Interviewer: What surface does the binder cover on this target, an ANTAR domain-containing protein from Arthrobacter?

The target sequence: MRGSIMETYPFVDAGMWELKYQELLLRFEQERAKVGQLYEALASRDVIGQAKGVLMERHRLDADSAFQLLMLASSRTNLKLHEVARKLVTTGVLVAPEP

The starting antibody Fv: VH: EVQLQESGPSLVKPSQTLSLTCSVTGDSNRMGLWSWIRKFPGNKLEYMGYINYFGSTSYHPSLKSRISITRDTSKNQYYLQLNSVTTEDTATYYCASDESGVWGAGTTVTVSS VL: DIVLTQSPATLSVTPGDSVSLSCRASQSVSKFLHWYQQKSHESPRLLIKYASNLVSGIPSRFSGSGSGTDFTLSINSVETEDFGMYFCQQDYGPPFTFGGGTKLEIK

Predicted starting complex, target first:
């Protein structure tokens, strides 16, 4: 069996290398996606923090009150919190529904 | 409700400065953006720029070198200045409140010799 | 610049028809997309704010949908006062831009 299996081992070895290669590619793409998601989450928290700072300074609010104001604006406009925050930071406008 | 009205010349010569005034009356939102927008012949709209609650401005890049948007808070007026105009600046000019979505009636400005 | 492409350029309908107007952005604008109506000899009027929020005083036959790059303004049972120009506008990123417009006209 030893002599005849050495040639069969090349095909099994090649197949195992291909599977291992595909597994590594999949894991790499999964890690890239995870890193991308973590960066987006970090950027979102950063811009929300900036927006809180703007509201704290403009309205003499503490951090919790500024955050609640952002959440209220988000809820009333049906916009995501980081989108509300980004708009405030870039334009100076806190979004609001029309009256 | 908020009401906006544009005023200024209807005819300006090439190379001169176009100056327009937006007068705001009614219940104004001090926290919003105040914008200048123009409509060219052929129904093309261009957002020229805005001034926000803090007096900070943002301008269309193609106009950046010759546009100025300012305000006088005591008069509740907003101003557009466009330097070195050409016939391609012929348009109907509007001021608008971005938050309420209310626009002025518009003023047609023709740039011609 | 974020380009907004509106289609169709002209839409001819009979009062009572239901219609949809399309606005496609060259890159995502999230929900920062607004719809305006401009009738002949009038200033533009805001219909829909933030893709889907109906403005107070606008008839409920108007509705908006979409997020990202594809947006739709729908008019359920068009009335004679609805004929005119419709523009989409984004304020996601500078420069803020308008679409080329859709003319809604009577057939």
């Amino acid at each position: 069996m030893r002599g005849s299996i050495m040639e069969t081992y090349p095909f099994v070895d090649a197949g195992m290398w291909e599977l291992k290669y595909q597994e590594l590619l999949l894991r790499f793409e999964q890690e890239r996606a995870k890193v991308g998601q973590l960066y987006e989450a970090l950027a979102s928290r950063d811009v929300i923090g900036q927006a809180k700072g703007v509201l704290m300074e403009r309205h003499r609010l503490d951090a919790d009150s500024a955050f609640q104001l952002l959440m209220l604006a988000s809820s009333r406009t049906n916009l995501k919190l980081h989108e509300v925050a980004r708009k405030l930071v870039t334009t100076g406008v806190l979004v609001a529904p029309e009256p | 409700e908020v009401q906006l009205q544009e005023s200024g010349p209807s005819l300006v010569k090439p190379s001169q400065t176009l100056s327009l005034t937006c007068s705001v009356t009614g219940d104004s939102n001090r926290m919003g953006l105040w914008s200048w927008i123009r409509k060219f012949p052929g129904n093309k709209l261009e957002y020229m720029g805005y001034i926000n609650y803090f007096g900070s401005t943002s301008y269309h890049p193609s106009l950046k070198s010759r546009i100025s948007i300012t305000r006088d808070t005591s008069k509740n007026q907003y101003y557009l200045q466009l330097n070195s105009v050409t016939t391609e600046d012929t348009a109907t000019y509007y001021c608008a409140s971005d938050e309420s979505g209310v626009w002025g009636a518009g003023t047609t400005v023709t740039v011609s010799s | 610049d974020i380009v907004l492409t509106q289609s169709p350029a002209t839409l001819s309908v009979t009062p009572g028809d239901s219609v949809s107007l399309s606005c496609r952005a060259s890159q995502s604008v999230s929900k920062f997309l607004h719809w305006y109506q401009q009738k002949s000899h009038e200033s533009p009027r805001l219909l829909i704010k933030y893709a889907s929020n109906l403005v107070s005083g606008i008839p409920s036959r108007f509705s908006g949908s979409g997020s990202g790059t594809d947006f739709t303004l729908s008019i359920n049972s068009v009335e004679t006062e609805d004929f005119g120009m419709y523009f989409c506008q984004q304020d996601y990123g500078p420069p803020f831009t308008f679409g080329g417009g859709t003319k809604l006209e009577i057939k």

Designer: It covers helices and loops where charged and hydrophobic residues mix, including the target's Arg58, Leu79, Glu83, Lys87, Thr91 and Val95. Numbering is sequential along each chain, and residues called heavy or light are the binder's. Every structure and binding verdict here comes from computation rather than experiment.

Interviewer: The first round is heavy Phe54Tyr, where the phenylalanine rests against target Arg58. Is that a predicted gain or loss?

Designer: Seemingly a loss, with no reliable pose. Tyrosine adds only a hydroxyl, and the contacts don't explain the setback.

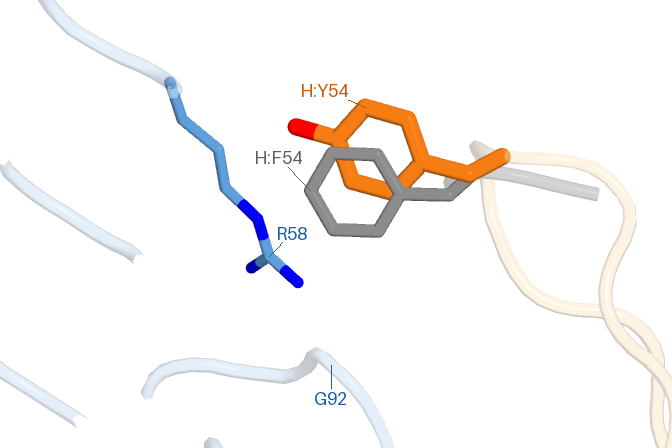
Heavy Phe54Tyr overlaid on the earlier pose by target Arg58 and Gly92, with the old side chain gray, the new orange and the target's residues blue. Each close-up shows one of several predicted models, with close polar atoms joined by dashes; the text goes by what most predictions agree on, which may be fewer bonds.

Interviewer: Next, heavy Phe54Gln comes with light Phe96Asn, at a residue grazing target Lys87 and Thr91. Does predicted binding rise?

Designer: No, it falls, and the pose is uncertain. Trading two rings for amides may cost packing, though neither change is isolated.

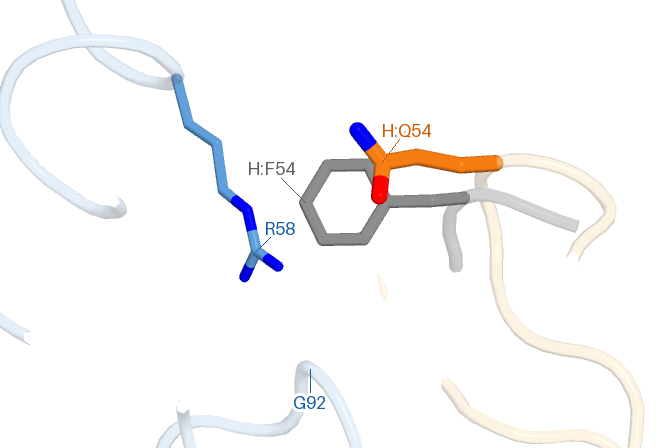
Heavy Phe54Gln overlaid on the earlier pose by target Arg58 and Gly92.

Interviewer: Light Phe32 lies against target Leu79, Glu83 and Lys87. Does Phe32Lys push modelled affinity up or down?

Designer: Down, without a dependable pose. Lysine could pair with Glu83, but it gives up a broad face and may be repelled by Lys87.

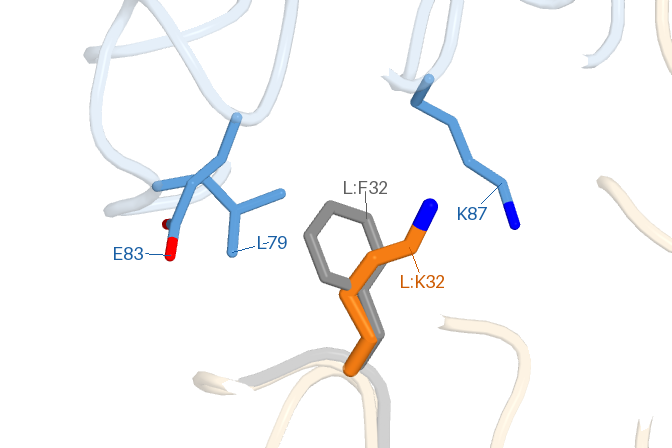
Light Phe32Lys overlaid on the earlier pose by target Leu79, Glu83 and Lys87.

Interviewer: Heavy Asn52 touches target Thr91 and hydrogen-bonds to its backbone. Is Asn52Ser a computed gain or loss?

Designer: A loss, with the pose unresolved. Serine may be too short to reach that backbone. The starting design remains the current lead.

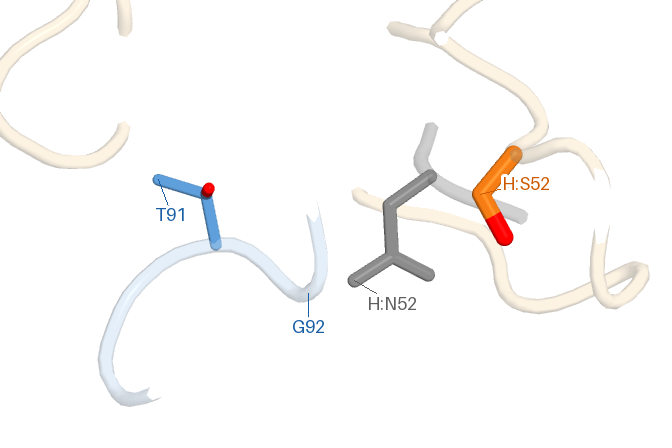
Heavy Asn52Ser by target Thr91 and Gly92.

Interviewer: Back at light Phe32, on target Leu79, Glu83 and Lys87, does predicted binding rise with Phe32Trp?

Designer: Yes, it rises, and this becomes the current lead. Tryptophan keeps those contacts, reaches target Val95 and hydrogen-bonds to Glu83. Its larger ring, carrying an NH donor, probably suits a hydrophobic patch edged by an acid.

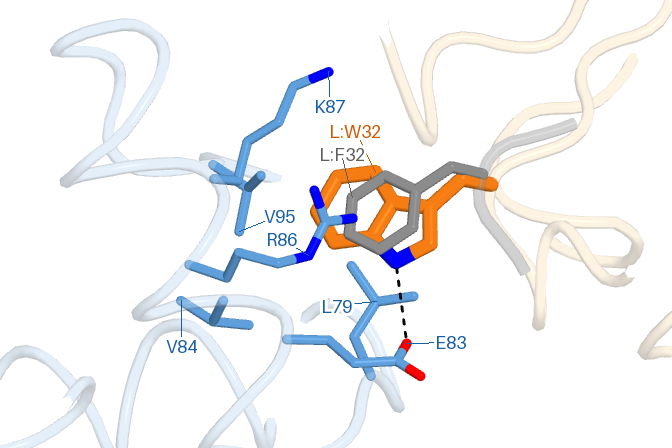
Light Phe32Trp by target Leu79, Glu83, Lys87 and Val95.

Interviewer: Now light Trp32Asp replaces that ring, while heavy Leu33Trp replaces a leucine nestled against target Thr91 and Val93. Is expected affinity up or down?

Designer: Far down, with no credible pose. Aspartate might repel Glu83, and tryptophan might crowd the leucine's site. Either could be responsible.

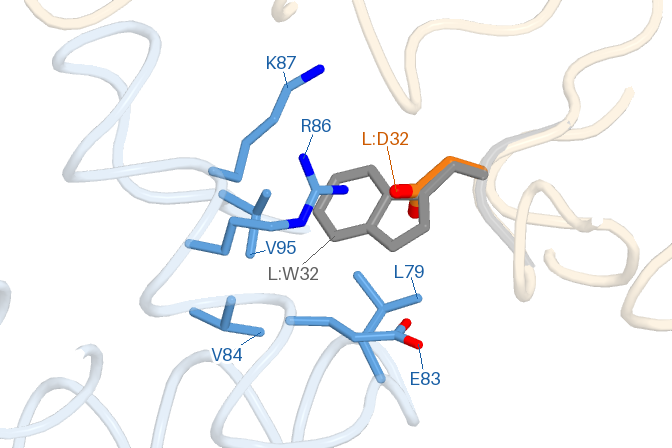
Light Trp32Asp overlaid on the earlier pose by target Leu79, Glu83, Lys87 and Val95.

Interviewer: Light Lys31 brushes target Asn78 and Leu79, and light Ser56 brushes target Glu98. Are Lys31Leu and Ser56Ala together a predicted gain or loss?

Designer: A large loss, and the pose is unclear. Both remove polar groups, but such faint contacts don't account for the size of the drop.

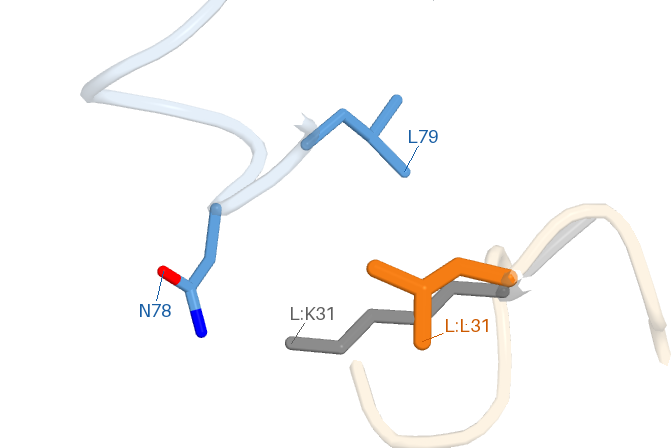
Light Lys31Leu overlaid on the earlier pose by target Asn78 and Leu79.

Interviewer: Heavy Met31 leans on target Arg58 in the current lead. Does modelled binding rise with heavy Met31Leu plus light Trp32Leu?

Designer: No, it falls sharply, leaving no trustworthy pose. Leucine lacks tryptophan's breadth and its donor for target Glu83, a plausible cause, although the heavy change may contribute.

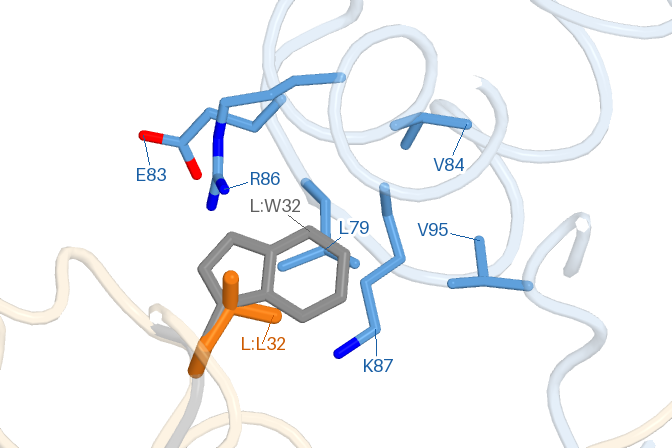
Light Trp32Leu overlaid on the earlier pose by target Leu79, Glu83, Lys87 and Val95.

Interviewer: Heavy Asn52Ser returns, now with light Trp32 present and the asparagine still bonded to target Thr91's backbone. Is predicted affinity up or down?

Designer: Far down, again without a settled pose. Losing in both backgrounds suggests that the amide's reach matters.

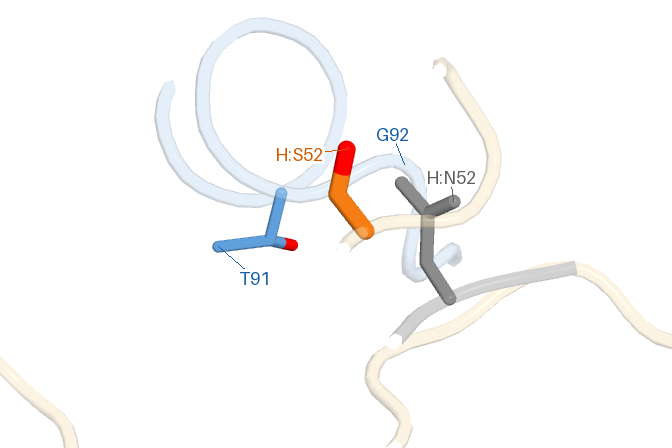
Heavy Asn52Ser by target Thr91 and Gly92.

Interviewer: Heavy Phe54Tyr also returns, at the ring resting on target Arg58. Is it a computed gain or loss this time?

Designer: A large gain, and it joins the current lead. Tyrosine keeps the packing and adds a hydrogen bond to Arg58. The only difference from the first round is light Trp32, which perhaps steadies the pose enough for that bond to count. A change's value can depend on residues in the other chain.

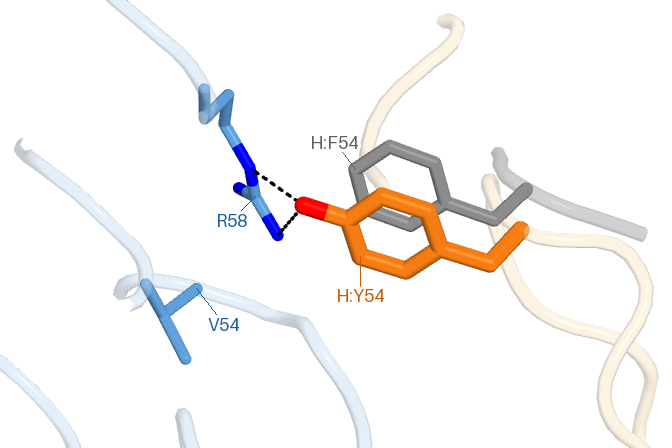
Heavy Phe54Tyr by target Val54 and Arg58.

Interviewer: Light Tyr92 makes a backbone hydrogen bond with target Arg86. Does predicted binding rise after Tyr92Lys?

Designer: No, it falls steeply, with the pose in doubt. Lysine has the same backbone, so the likelier trouble is the missing ring or a positive charge beside Arg86.

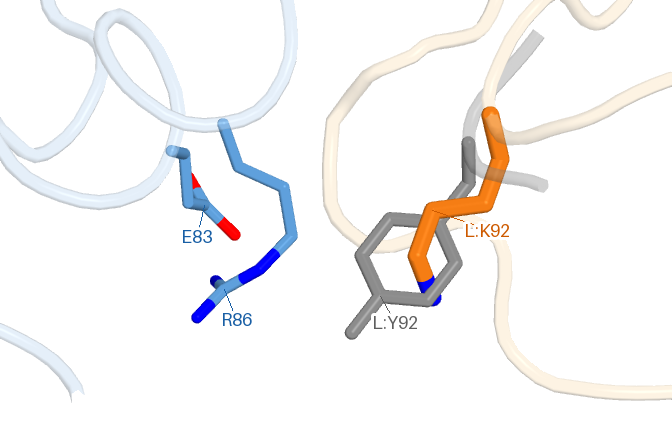
Light Tyr92Lys by target Glu83 and Arg86.

Interviewer: Heavy Gly32 skims target Val93, and heavy Leu33 sits against Thr91 and Val93. Do Gly32Tyr and Leu33Tyr together push modelled affinity up or down?

Designer: Far down, and no convincing pose emerges. Two rings may overfill the space, or the loop may need glycine's flexibility.

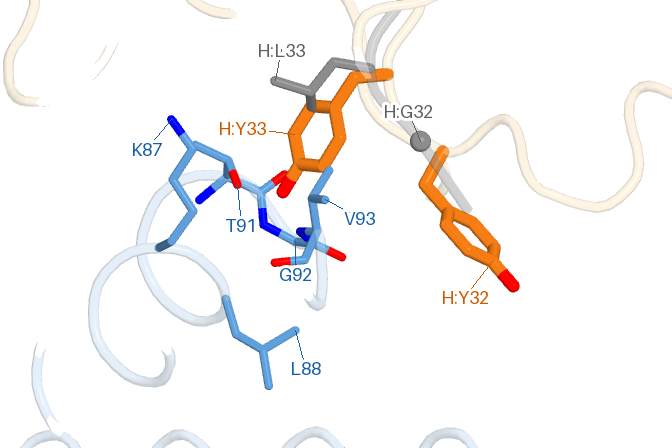
Heavy Leu33Tyr and Gly32Tyr overlaid on the earlier pose by target Thr91, Gly92 and Val93.

Interviewer: Heavy Tyr50 presses on target Thr91, while light Trp32 spans Leu79, Glu83, Lys87 and Val95. Is heavy Tyr50Asp with light Trp32Tyr a predicted gain or loss?

Designer: A large loss, and the binder sits differently. Heavy Asp50 forms a salt bridge with target Arg60, while light Tyr32 merely grazes Arg58. The new bridge apparently cannot make up for the original fit.

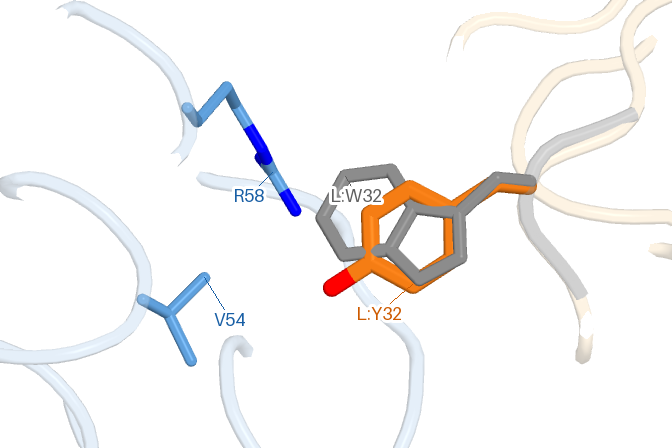
Light Trp32Tyr by target Val54 and Arg58, with the old binder overlaid on the new pose.

Interviewer: Heavy Leu33Arg comes alone, at the leucine touching target Thr91 and Val93. Does computed binding rise?

Designer: No, it drops sharply, with no firm pose. Every variant with a bigger residue here has lost, so the spot probably favors something compact and nonpolar.

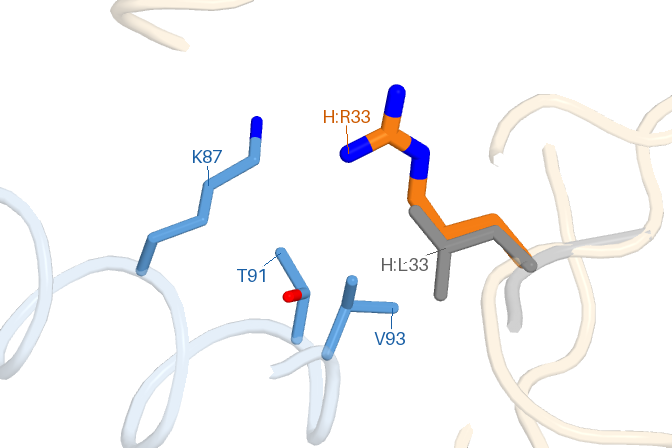
Heavy Leu33Arg overlaid on the earlier pose by target Lys87, Thr91 and Val93.

Interviewer: Heavy Tyr54Ile and light Trp32Phe replace residues hydrogen-bonded to target Arg58 and Glu83, respectively. Is predicted affinity up or down?

Designer: Far down. Isoleucine still touches Arg58, and phenylalanine still covers Leu79, Glu83 and Lys87, but both hydrogen bonds go, as does the Val95 contact. Heavy Met31 also leaves Arg58. Heavy Tyr53 picks up a bond to Arg58 and heavy Glu99 meets target Ala96, seemingly too little to compensate.

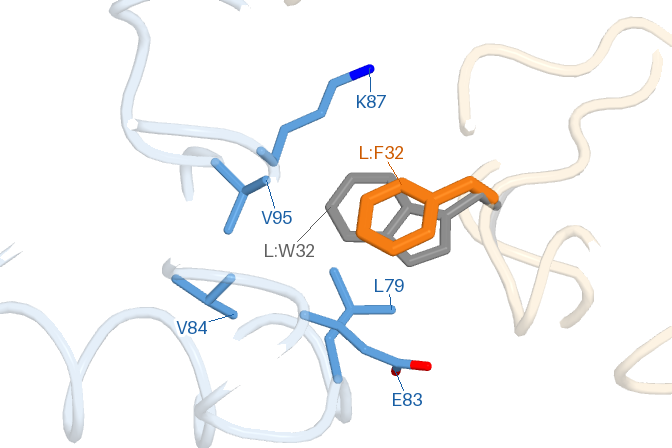
Light Trp32Phe by target Leu79, Glu83, Lys87 and Val95.

Interviewer: Heavy Tyr50Ile alters the ring on target Thr91, and heavy Tyr54Phe alters the one bonded to Arg58. Is the pair a modelled gain or loss?

Designer: A large loss, lacking a reliable pose. Tyr54Phe undoes an earlier large gain, which could be enough, so this says little about isoleucine itself.

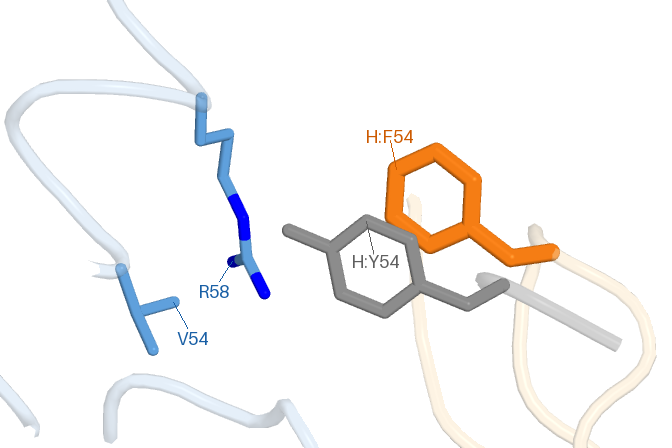
Heavy Tyr54Phe overlaid on the earlier pose by target Val54 and Arg58.

Interviewer: Heavy Met31Phe replaces the methionine on target Arg58, and light Leu54Ser replaces a residue with no stable target contact. Does predicted binding rise?

Designer: Yes, it rises, and both are kept. Heavy Phe31 touches target Arg58, His59 and Glu98, while light Ser54 still makes no lasting contact. The ring's wider coverage is the likelier reason, but neither change appears alone.

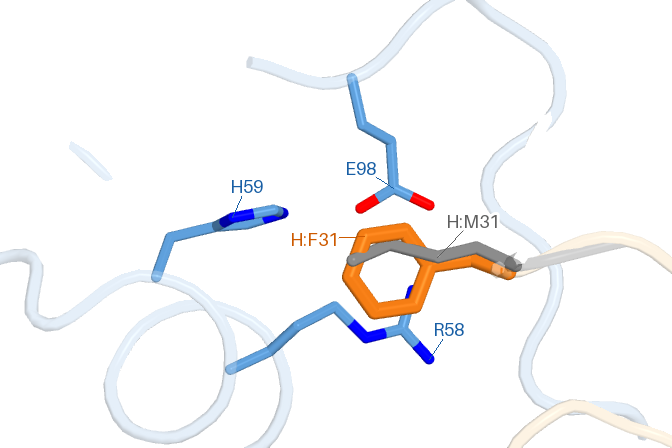
Heavy Met31Phe by target Arg58, His59 and Glu98.

Interviewer: Which design is best overall?

Designer: That one, carrying heavy Met31Phe and Phe54Tyr with light Phe32Trp and Leu54Ser. It is predicted to bind far better than the start, with a confidently modelled interface.

Its sequence: VH: EVQLQESGPSLVKPSQTLSLTCSVTGDSNRFGLWSWIRKFPGNKLEYMGYINYYGSTSYHPSLKSRISITRDTSKNQYYLQLNSVTTEDTATYYCASDESGVWGAGTTVTVSS VL: DIVLTQSPATLSVTPGDSVSLSCRASQSVSKWLHWYQQKSHESPRLLIKYASNSVSGIPSRFSGSGSGTDFTLSINSVETEDFGMYFCQQDYGPPFTFGGGTKLEIK

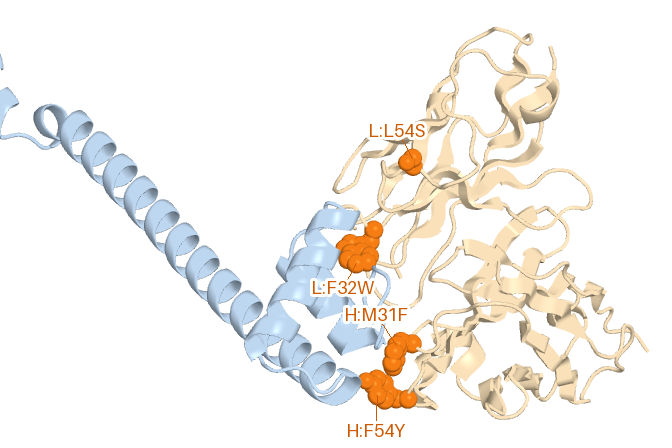
The final complex, with the target pale blue, the binder pale orange and side chains that differ from the start as orange spheres.

Interviewer: So what does this target want from a binder?

Designer: The predictions favor aromatic residues that both pack and hydrogen-bond: light Trp32 at target Leu79, Glu83, Lys87 and Val95, and, once that is present, heavy Tyr54 at Arg58. Heavy Phe31 appears to extend the coverage there. Around target Thr91, they favor keeping compact heavy Leu33, aromatic heavy Tyr50 and heavy Asn52's amide. Light Tyr92 is best left against target Arg86.

The modelled interface also has light Tyr50 on target Thr77, Leu79 and Val95, and light Asp91 in a salt bridge with Lys87. Light Ser30 hydrogen-bonds to target Glu83, and light Lys31 and Asn53 to the backbones of Asn78 and Thr77. Of these, only Lys31 is ever changed, and only in a pair.

The predictions argue against smaller or charged residues at light 32, bulk or charge at heavy 33, serine at heavy 52 and lysine at light 92.